# Side-chain swaps in a minibinder for a bacterial thioredoxin domain-containing protein

The target is a bacterial thioredoxin domain-containing protein.

Target sequence: MACKQSESDTRGGFSPPIGKHMQMVQFELTSLTDNVVLDSKKLEGQVLLVTFFATWCPPCIQEIPTLIALQDFYKEKAFSVVAFSVDEGDPAALYKLIEKYGINYPVLLADLEIARGFGGVSGIPVTFLVNRKGEIVKKYLGYVEHDVLEEEIKQMIPAG

Starting binder: QTLEEEIEEMEELLEKYPERNEEFYFRFRILKSFYEYVKYLQEQGNEEAEELWKKFLKEFKKYKKKWKKIKKQILKEKKEKKKKKKQ

The predicted pose of the binder on its target:
């Protein structure tokens, strides 16, 4: 369940009922990618692809090339990937992973407060789409295909 | 006590006595899900299961070190609730 290969039959993920979109939690956390503090206020106005992962989670690792490609392609278009690790203790494995793949997006350490801020996290990978108003509009349990994410992101970012 | 029985015991105690242990229970749920995934791969005969099982055991061992203290506190809390009900 936690290291799901994919949400079996839902390509569109889970959407909250209309009018019940949760606001993304505010945070101020150090990104392991560049060791700079990331204030969530600097993410305001952007579409966010938020994922929870761990270094020991193979379907999480499988998603990394997709996340890198999306970050690179959409960086100039009011978009960012934000990755929350649930790894504990020595971050050496996280740093090795960042270096090995050339991860180009923020990698933050999650705690219970962060997980609650996204409505709870009981398994990984889990991916959330956050619109430009800061609302969590989609949740995907397990591995998500590149095309599914790209189609959703395109619709959330105005043409042009 | 088998590993499966140990995980079930942890879950039961953490669900019943969640206060002060919420962060620990959050971590447990993630780790249990990892356990279930590796078991699924073992059942499917997936060759990657052996390496992943070693990774799981390493993570579970770290968790067990912390669990000893948490379990003691839970059992103490359980005893005190029994005393209050009898009073």

All structures and changes in binding described here come from computation, not measurement.

## p.Ile30Thr

Can threonine replace isoleucine in the binder's second helix?

Prediction: The variant comes out far behind the starting design, our first reference. Ile30 nestles against the target's Trp56 and Val121 through Ile124. Smaller, polar threonine probably fills this greasy patch poorly, and the model cannot place the binder reliably.

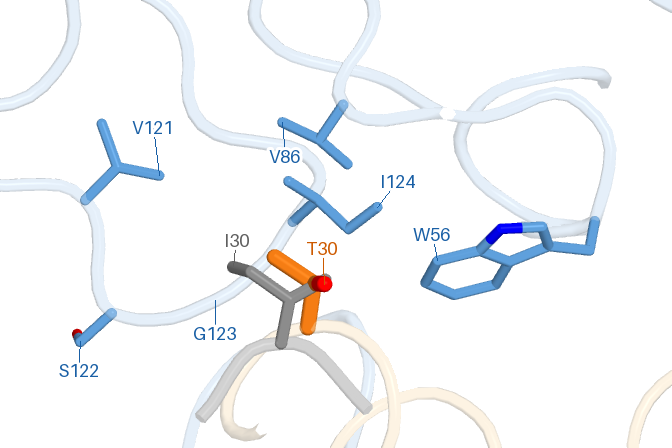
p.Ile30Thr near the target's Trp56 and Ile124, with the old side chain gray, the new one orange and target residues blue. In every panel, a dashed line is a polar contact in that particular model; the text goes by what most predictions agree on, which may be fewer bonds.

## p.Glu23Tyr

What about an aromatic ring earlier in that helix?

Prediction: Binding is much weaker in the model. Glu23 touches the target's Asp111 and Leu112 and hydrogen-bonds to the latter's backbone. Tyrosine removes a negative charge near the target's Glu88 but may be too bulky; no dependable complex emerges.

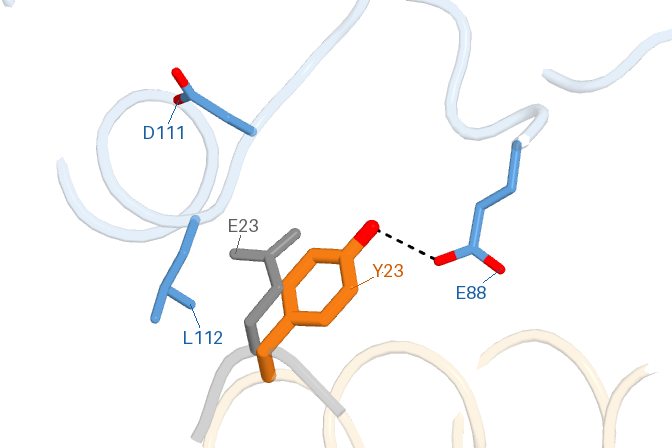
p.Glu23Tyr beside the target's Glu88, Asp111 and Leu112.

## p.Arg27Ala + p.Ser33Phe + p.Phe34Met

How do three swaps along helix 2 fare?

Prediction: The calculation strongly disfavors them, leaving the binder's placement uncertain. Alanine cannot reproduce Arg27's salt bridge to the target's Glu88. Meanwhile, Ser33 grows bulky near the target's Ala2, and Phe34 gives up the ring that meets its Trp56. Any of these could contribute.

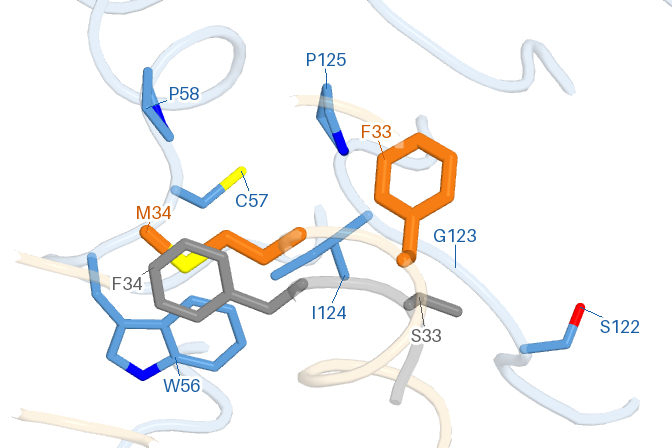
p.Ser33Phe and p.Phe34Met near the target's Trp56, Pro58 and Ser122.

## p.Arg27Lys

Does it matter which positive residue occupies binder position 27?

Prediction: Lysine comes out far ahead and becomes the reference. It keeps the salt bridge to the target's Glu88, touches Val86, and trades hydrogen bonds to the Val86 and Ala110 backbones for one to Asp87's.

The binder's Leu31 also gains contact with the target's Trp56, and its Glu59 gains a hydrogen bond there, while a few other contacts lapse. The slimmer side chain may let the helices seat better.

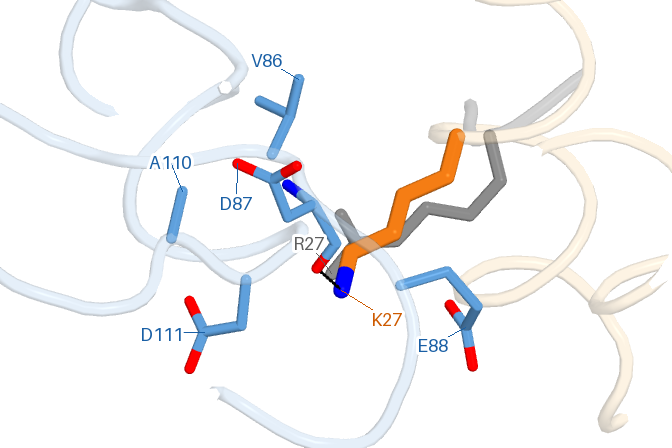
p.Arg27Lys beside the target's Val86, Asp87 and Glu88.

## p.Phe26Trp + p.Phe34Tyr + p.Glu59Ser

What happens with two larger aromatics in helix 2 and a serine in helix 3?

Prediction: This variant is much less likely to bind, by the model. Both rings reach more of the target, Trp26 adding Val86 and Val121, and Tyr34 adding Cys3 and Pro58. However, Ser59 lacks glutamate's hydrogen bonds to the target's Trp56 and Glu88, and the binder's Lys62 also leaves Glu88. Those losses may outweigh the extra contact.

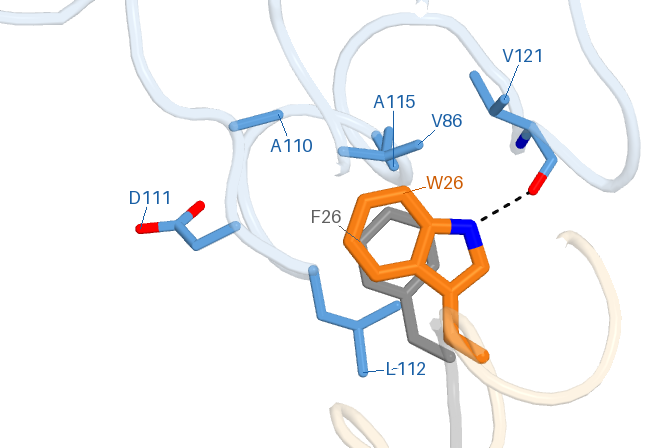
p.Phe26Trp among the target's Val86, Leu112, Ala115 and Val121.

## p.Ser33Met + p.Lys62Ile + p.Lys66Asn

Can methionine enter helix 2 while two lysines leave helix 3?

Prediction: The trio falls far behind, without a trustworthy bound structure. Ser33 only grazes the target's Ser122, but both lysines engage its Glu88, Lys62 through a backbone hydrogen bond and Lys66 through a salt bridge. Removing their charges is a plausible, though unisolated, cause.

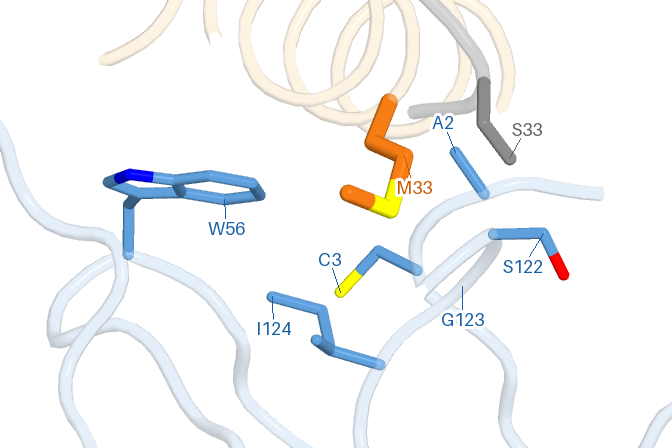
p.Ser33Met near the target's Trp56, Ser122 and Gly123.

## p.Leu52Tyr

How does a ring do in place of this helix 3 leucine?

Prediction: The calculation favors tyrosine, which joins Lys27 in the reference. Leu52 reaches only the target's Pro58, whereas Tyr52 covers Pro59 too, and the binder's Phe34 now meets Pro58. Aromatic faces often stack well against proline rings, which may explain the gain.

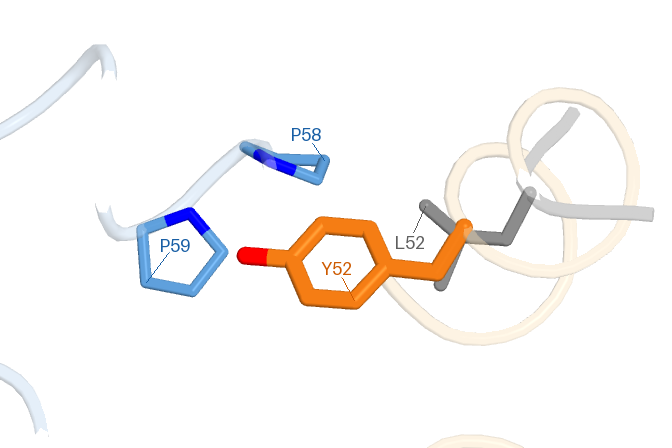
p.Leu52Tyr beside the target's Pro58 and Pro59.

## p.Glu59Lys

What does reversing a charge in helix 3 do?

Prediction: Modelled binding is much weaker. Lysine still lies against the target's Trp56 but cannot accept a hydrogen bond from it as glutamate does. The binder's Glu23 also loses contact with the target's Asp111 and Leu112, suggesting a wider shift.

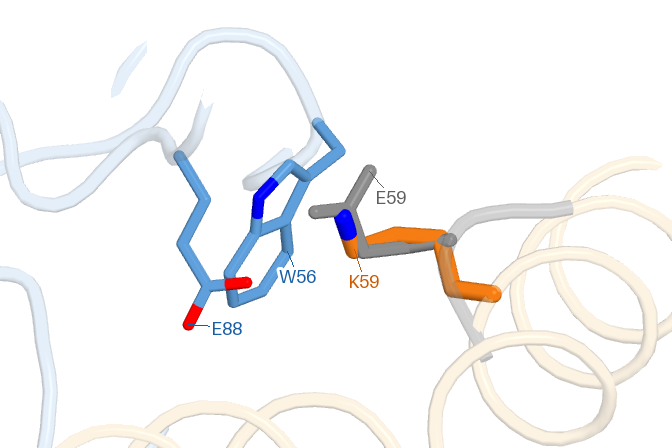
p.Glu59Lys near the target's Trp56 and Glu88.

## p.Phe26Arg + p.Tyr52Ile + p.Glu59Phe

What if three side chains across helices 2 and 3 change character?

Prediction: The variant is heavily disfavored, and its docking is unresolved. Arginine brings charge to Phe26's largely nonpolar site by the target's Val86, Leu112 and Ala115. The ring over the target's prolines and the hydrogen-bond partner for its Trp56 also go, so the causes cannot be separated.

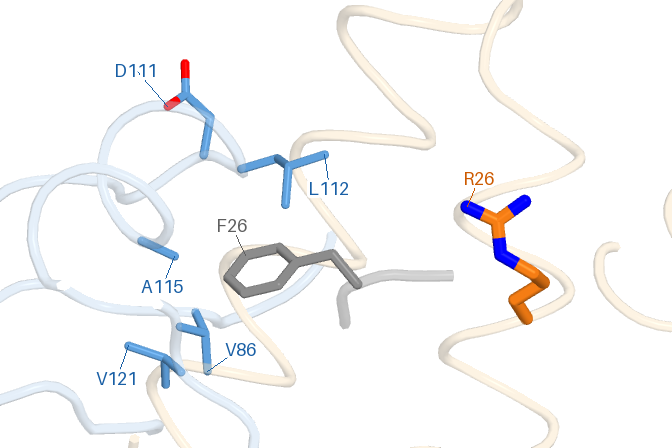
p.Phe26Arg, laid onto the earlier design's pose, near the target's Val86, Leu112 and Ala115.

## p.Glu22Pro

How does proline behave early in helix 2?

Prediction: Computed binding is about level, so the reference stays. Glu22 merely brushes the target's Leu112 and Arg116, and proline still brushes Leu112. There seems little to lose here, and helices often tolerate proline near their beginning.

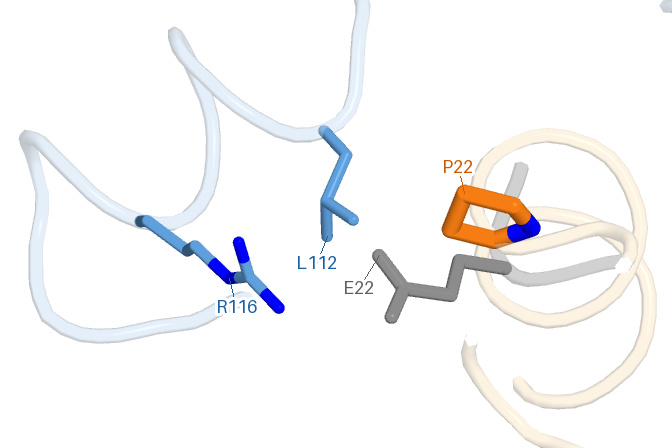
p.Glu22Pro near the target's Leu112 and Arg116.

## p.Glu23Pro + p.Leu31Met + p.Ser33Val

And proline one position later, with two more helix 2 swaps?

Prediction: This combination comes out far behind. Met31 keeps leucine's contact with the target's Trp56, and Val33 meets its Ser122 more fully. Pro23, however, loses the target's Asp111 and the hydrogen bond to Leu112, making it the likeliest, though unproven, cause.

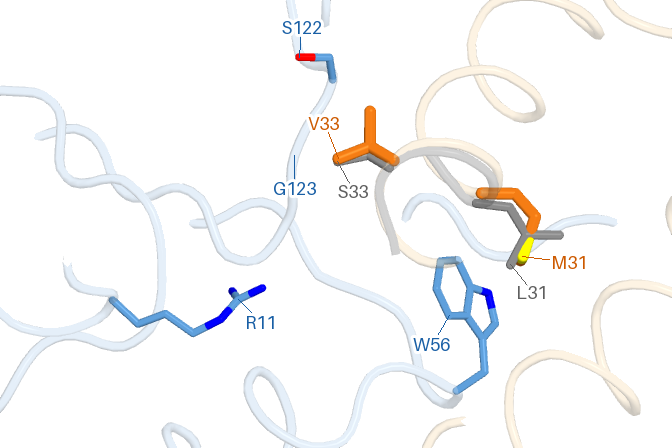
p.Ser33Val and p.Leu31Met near the target's Trp56 and Ser122.

## p.Ile30Thr + p.Ser33Gly + p.Phe34Asp

What follows from three smaller side chains in the middle of helix 2?

Prediction: The variant is far less likely to bind, by the model, which finds no convincing arrangement. Ile30 and Phe34 both shelter the target's Trp56, and polar replacements probably expose it. Glycine may also loosen the helix.

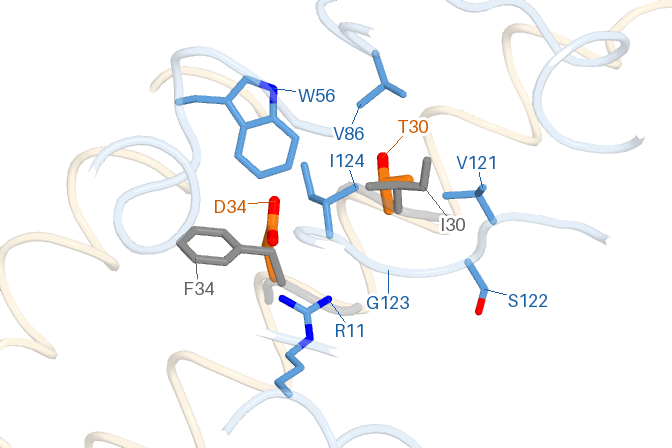
p.Ile30Thr and p.Phe34Asp, laid onto the earlier design's pose, near the target's Trp56 and Ile124.

## p.Glu36Gln

Does neutralizing this helix 2 glutamate matter?

Prediction: The calculation is essentially indifferent, and the swap is not kept. Neither side chain makes lasting contact with the target, so this charge appears unimportant.

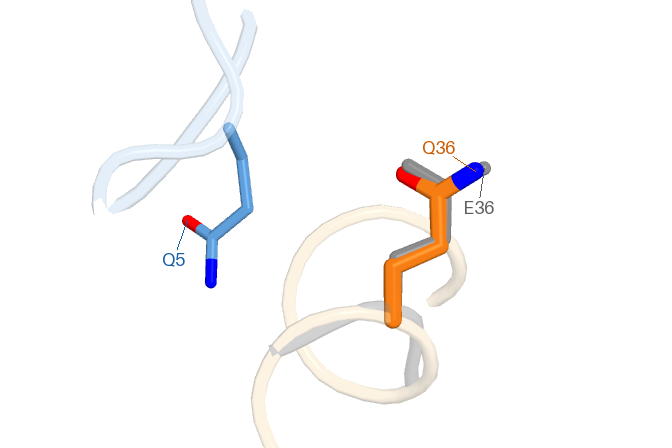
p.Glu36Gln with the target's Gln5.

## p.Arg29His + p.Ile30Met + p.Phe34Tyr

How do three fairly conservative helix 2 swaps fare?

Prediction: They are strongly disfavored, with no well-defined complex. Arg29 only skims the target's Ser122, so the changes to Ile30 and Phe34 beside its Trp56 look more consequential. Shape may matter there, though no single swap can be blamed.

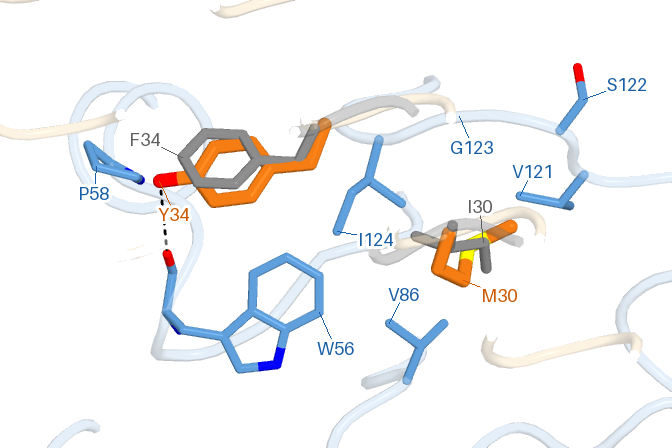
p.Ile30Met and p.Phe34Tyr near the target's Trp56, Pro58 and Ile124.

## p.Leu31Ser

Can serine stand in for this helix 2 leucine?

Prediction: Expected binding is much weaker. Leu31 rests against the target's Trp56, which serine scarcely reaches, and the binder's Tyr63 loses contact with the target's Glu88. The tryptophan seems to need a substantial nonpolar neighbor.

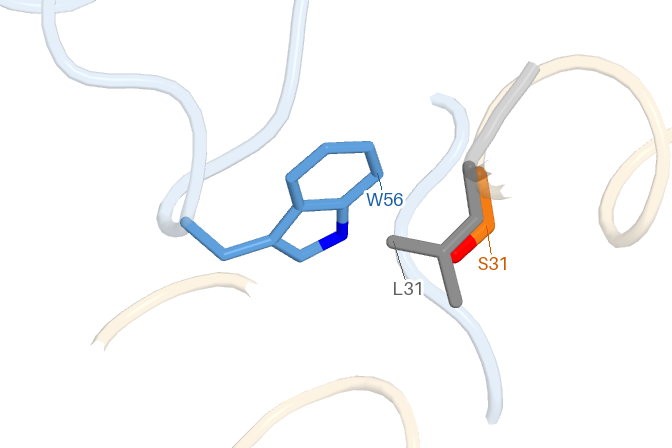
p.Leu31Ser beside the target's Trp56.

## p.Ile30Leu

What about an isomer at binder position 30?

Prediction: Leucine comes out behind, though by less than threonine did earlier. It keeps the target's Val86 and Ser122 and adds Gly123, but loses Trp56 and Ile124. With size and greasiness unchanged, isoleucine's branching pattern probably makes the difference.

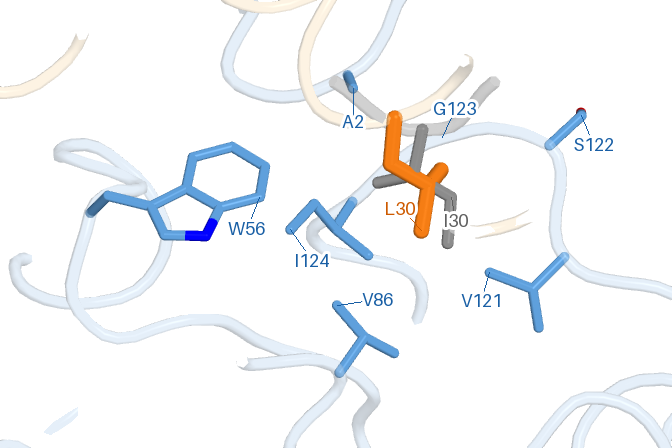
p.Ile30Leu among the target's Trp56, Val86, Ser122 and Ile124.

## p.Tyr52Phe

What does the hydroxyl on the binder's Tyr52 contribute?

Prediction: Modelled binding hardly changes without it, and tyrosine stays. Phenylalanine covers the same target residues, Pro58 and Pro59, suggesting that the ring does the work.

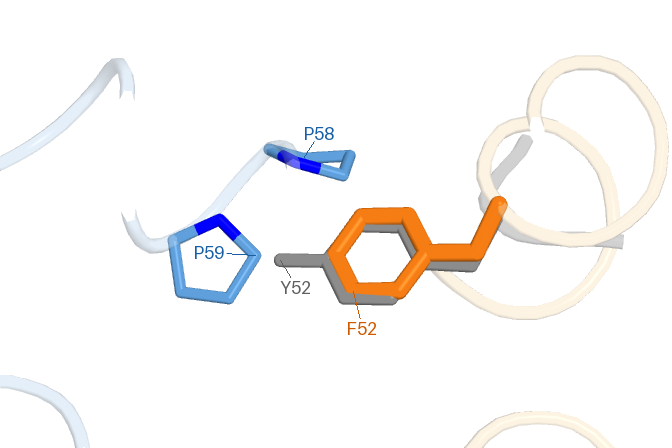
p.Tyr52Phe beside the target's Pro58 and Pro59.

## p.Glu11Asp + p.Glu23Asn + p.Gln44Ile

How does one swap in helix 1 combine with two in helix 2?

Prediction: The variant comes out ahead, and all three swaps are kept. Asn23 preserves contact with the target's Asp111 and the hydrogen bond to Leu112's backbone, while removing a negative charge beside Asp111. Binder positions 11 and 44 stay clear of the target, so reduced repulsion is a reasonable explanation, although Asn23 is never tested alone.

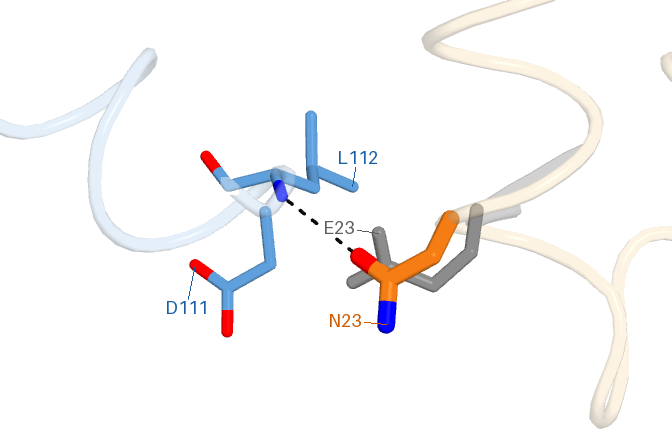
p.Glu23Asn beside the target's Asp111 and Leu112.

## What this target wants from a binder

The best design carries p.Glu11Asp + p.Glu23Asn + p.Arg27Lys + p.Leu52Tyr + p.Gln44Ile. Its predicted binding is far stronger than the starting design's, and its interface is modelled with confidence.

Final binder: QTLEEEIEEMDELLEKYPERNENFYFKFRILKSFYEYVKYLQEIGNEEAEEYWKKFLKEFKKYKKKWKKIKKQILKEKKEKKKKKKQ

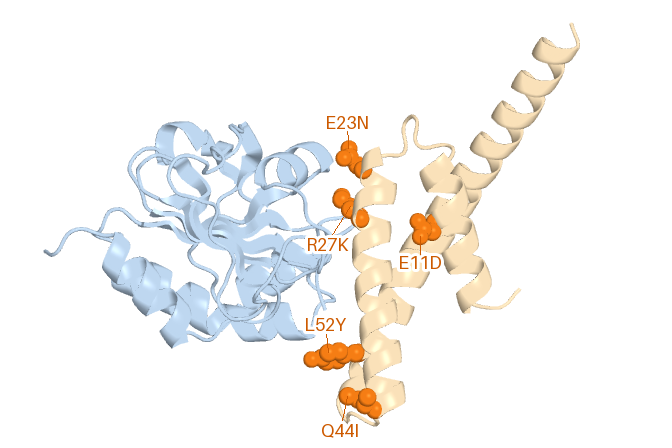
The whole final complex, with the target pale blue, the binder pale orange and side chains that differ from the start as orange spheres.

The predictions favor a nonpolar cradle for the target's Trp56, built from the binder's Ile30, Leu31 and Phe34. On either side, the binder's Phe26 covers the target's Leu112 and Ala115, and an aromatic ring at binder position 52 spans the target's Pro58 and Pro59.

Around the target's acidic Glu88, they favor lysine over arginine at binder position 27, supported by Lys62 and Lys66. Binder position 23 appears to suit a compact, neutral polar residue. Glutamate is favored over lysine at binder position 59, even though its hydrogen bond to the target's Trp56 is not evident in the final model.

The calculations argue against small polar residues at binder positions 30 and 31, leucine at 30 and tyrosine at 23. Removing the helix 3 lysines or enlarging Phe26 and Phe34 also looks risky, on the less direct evidence of combined swaps.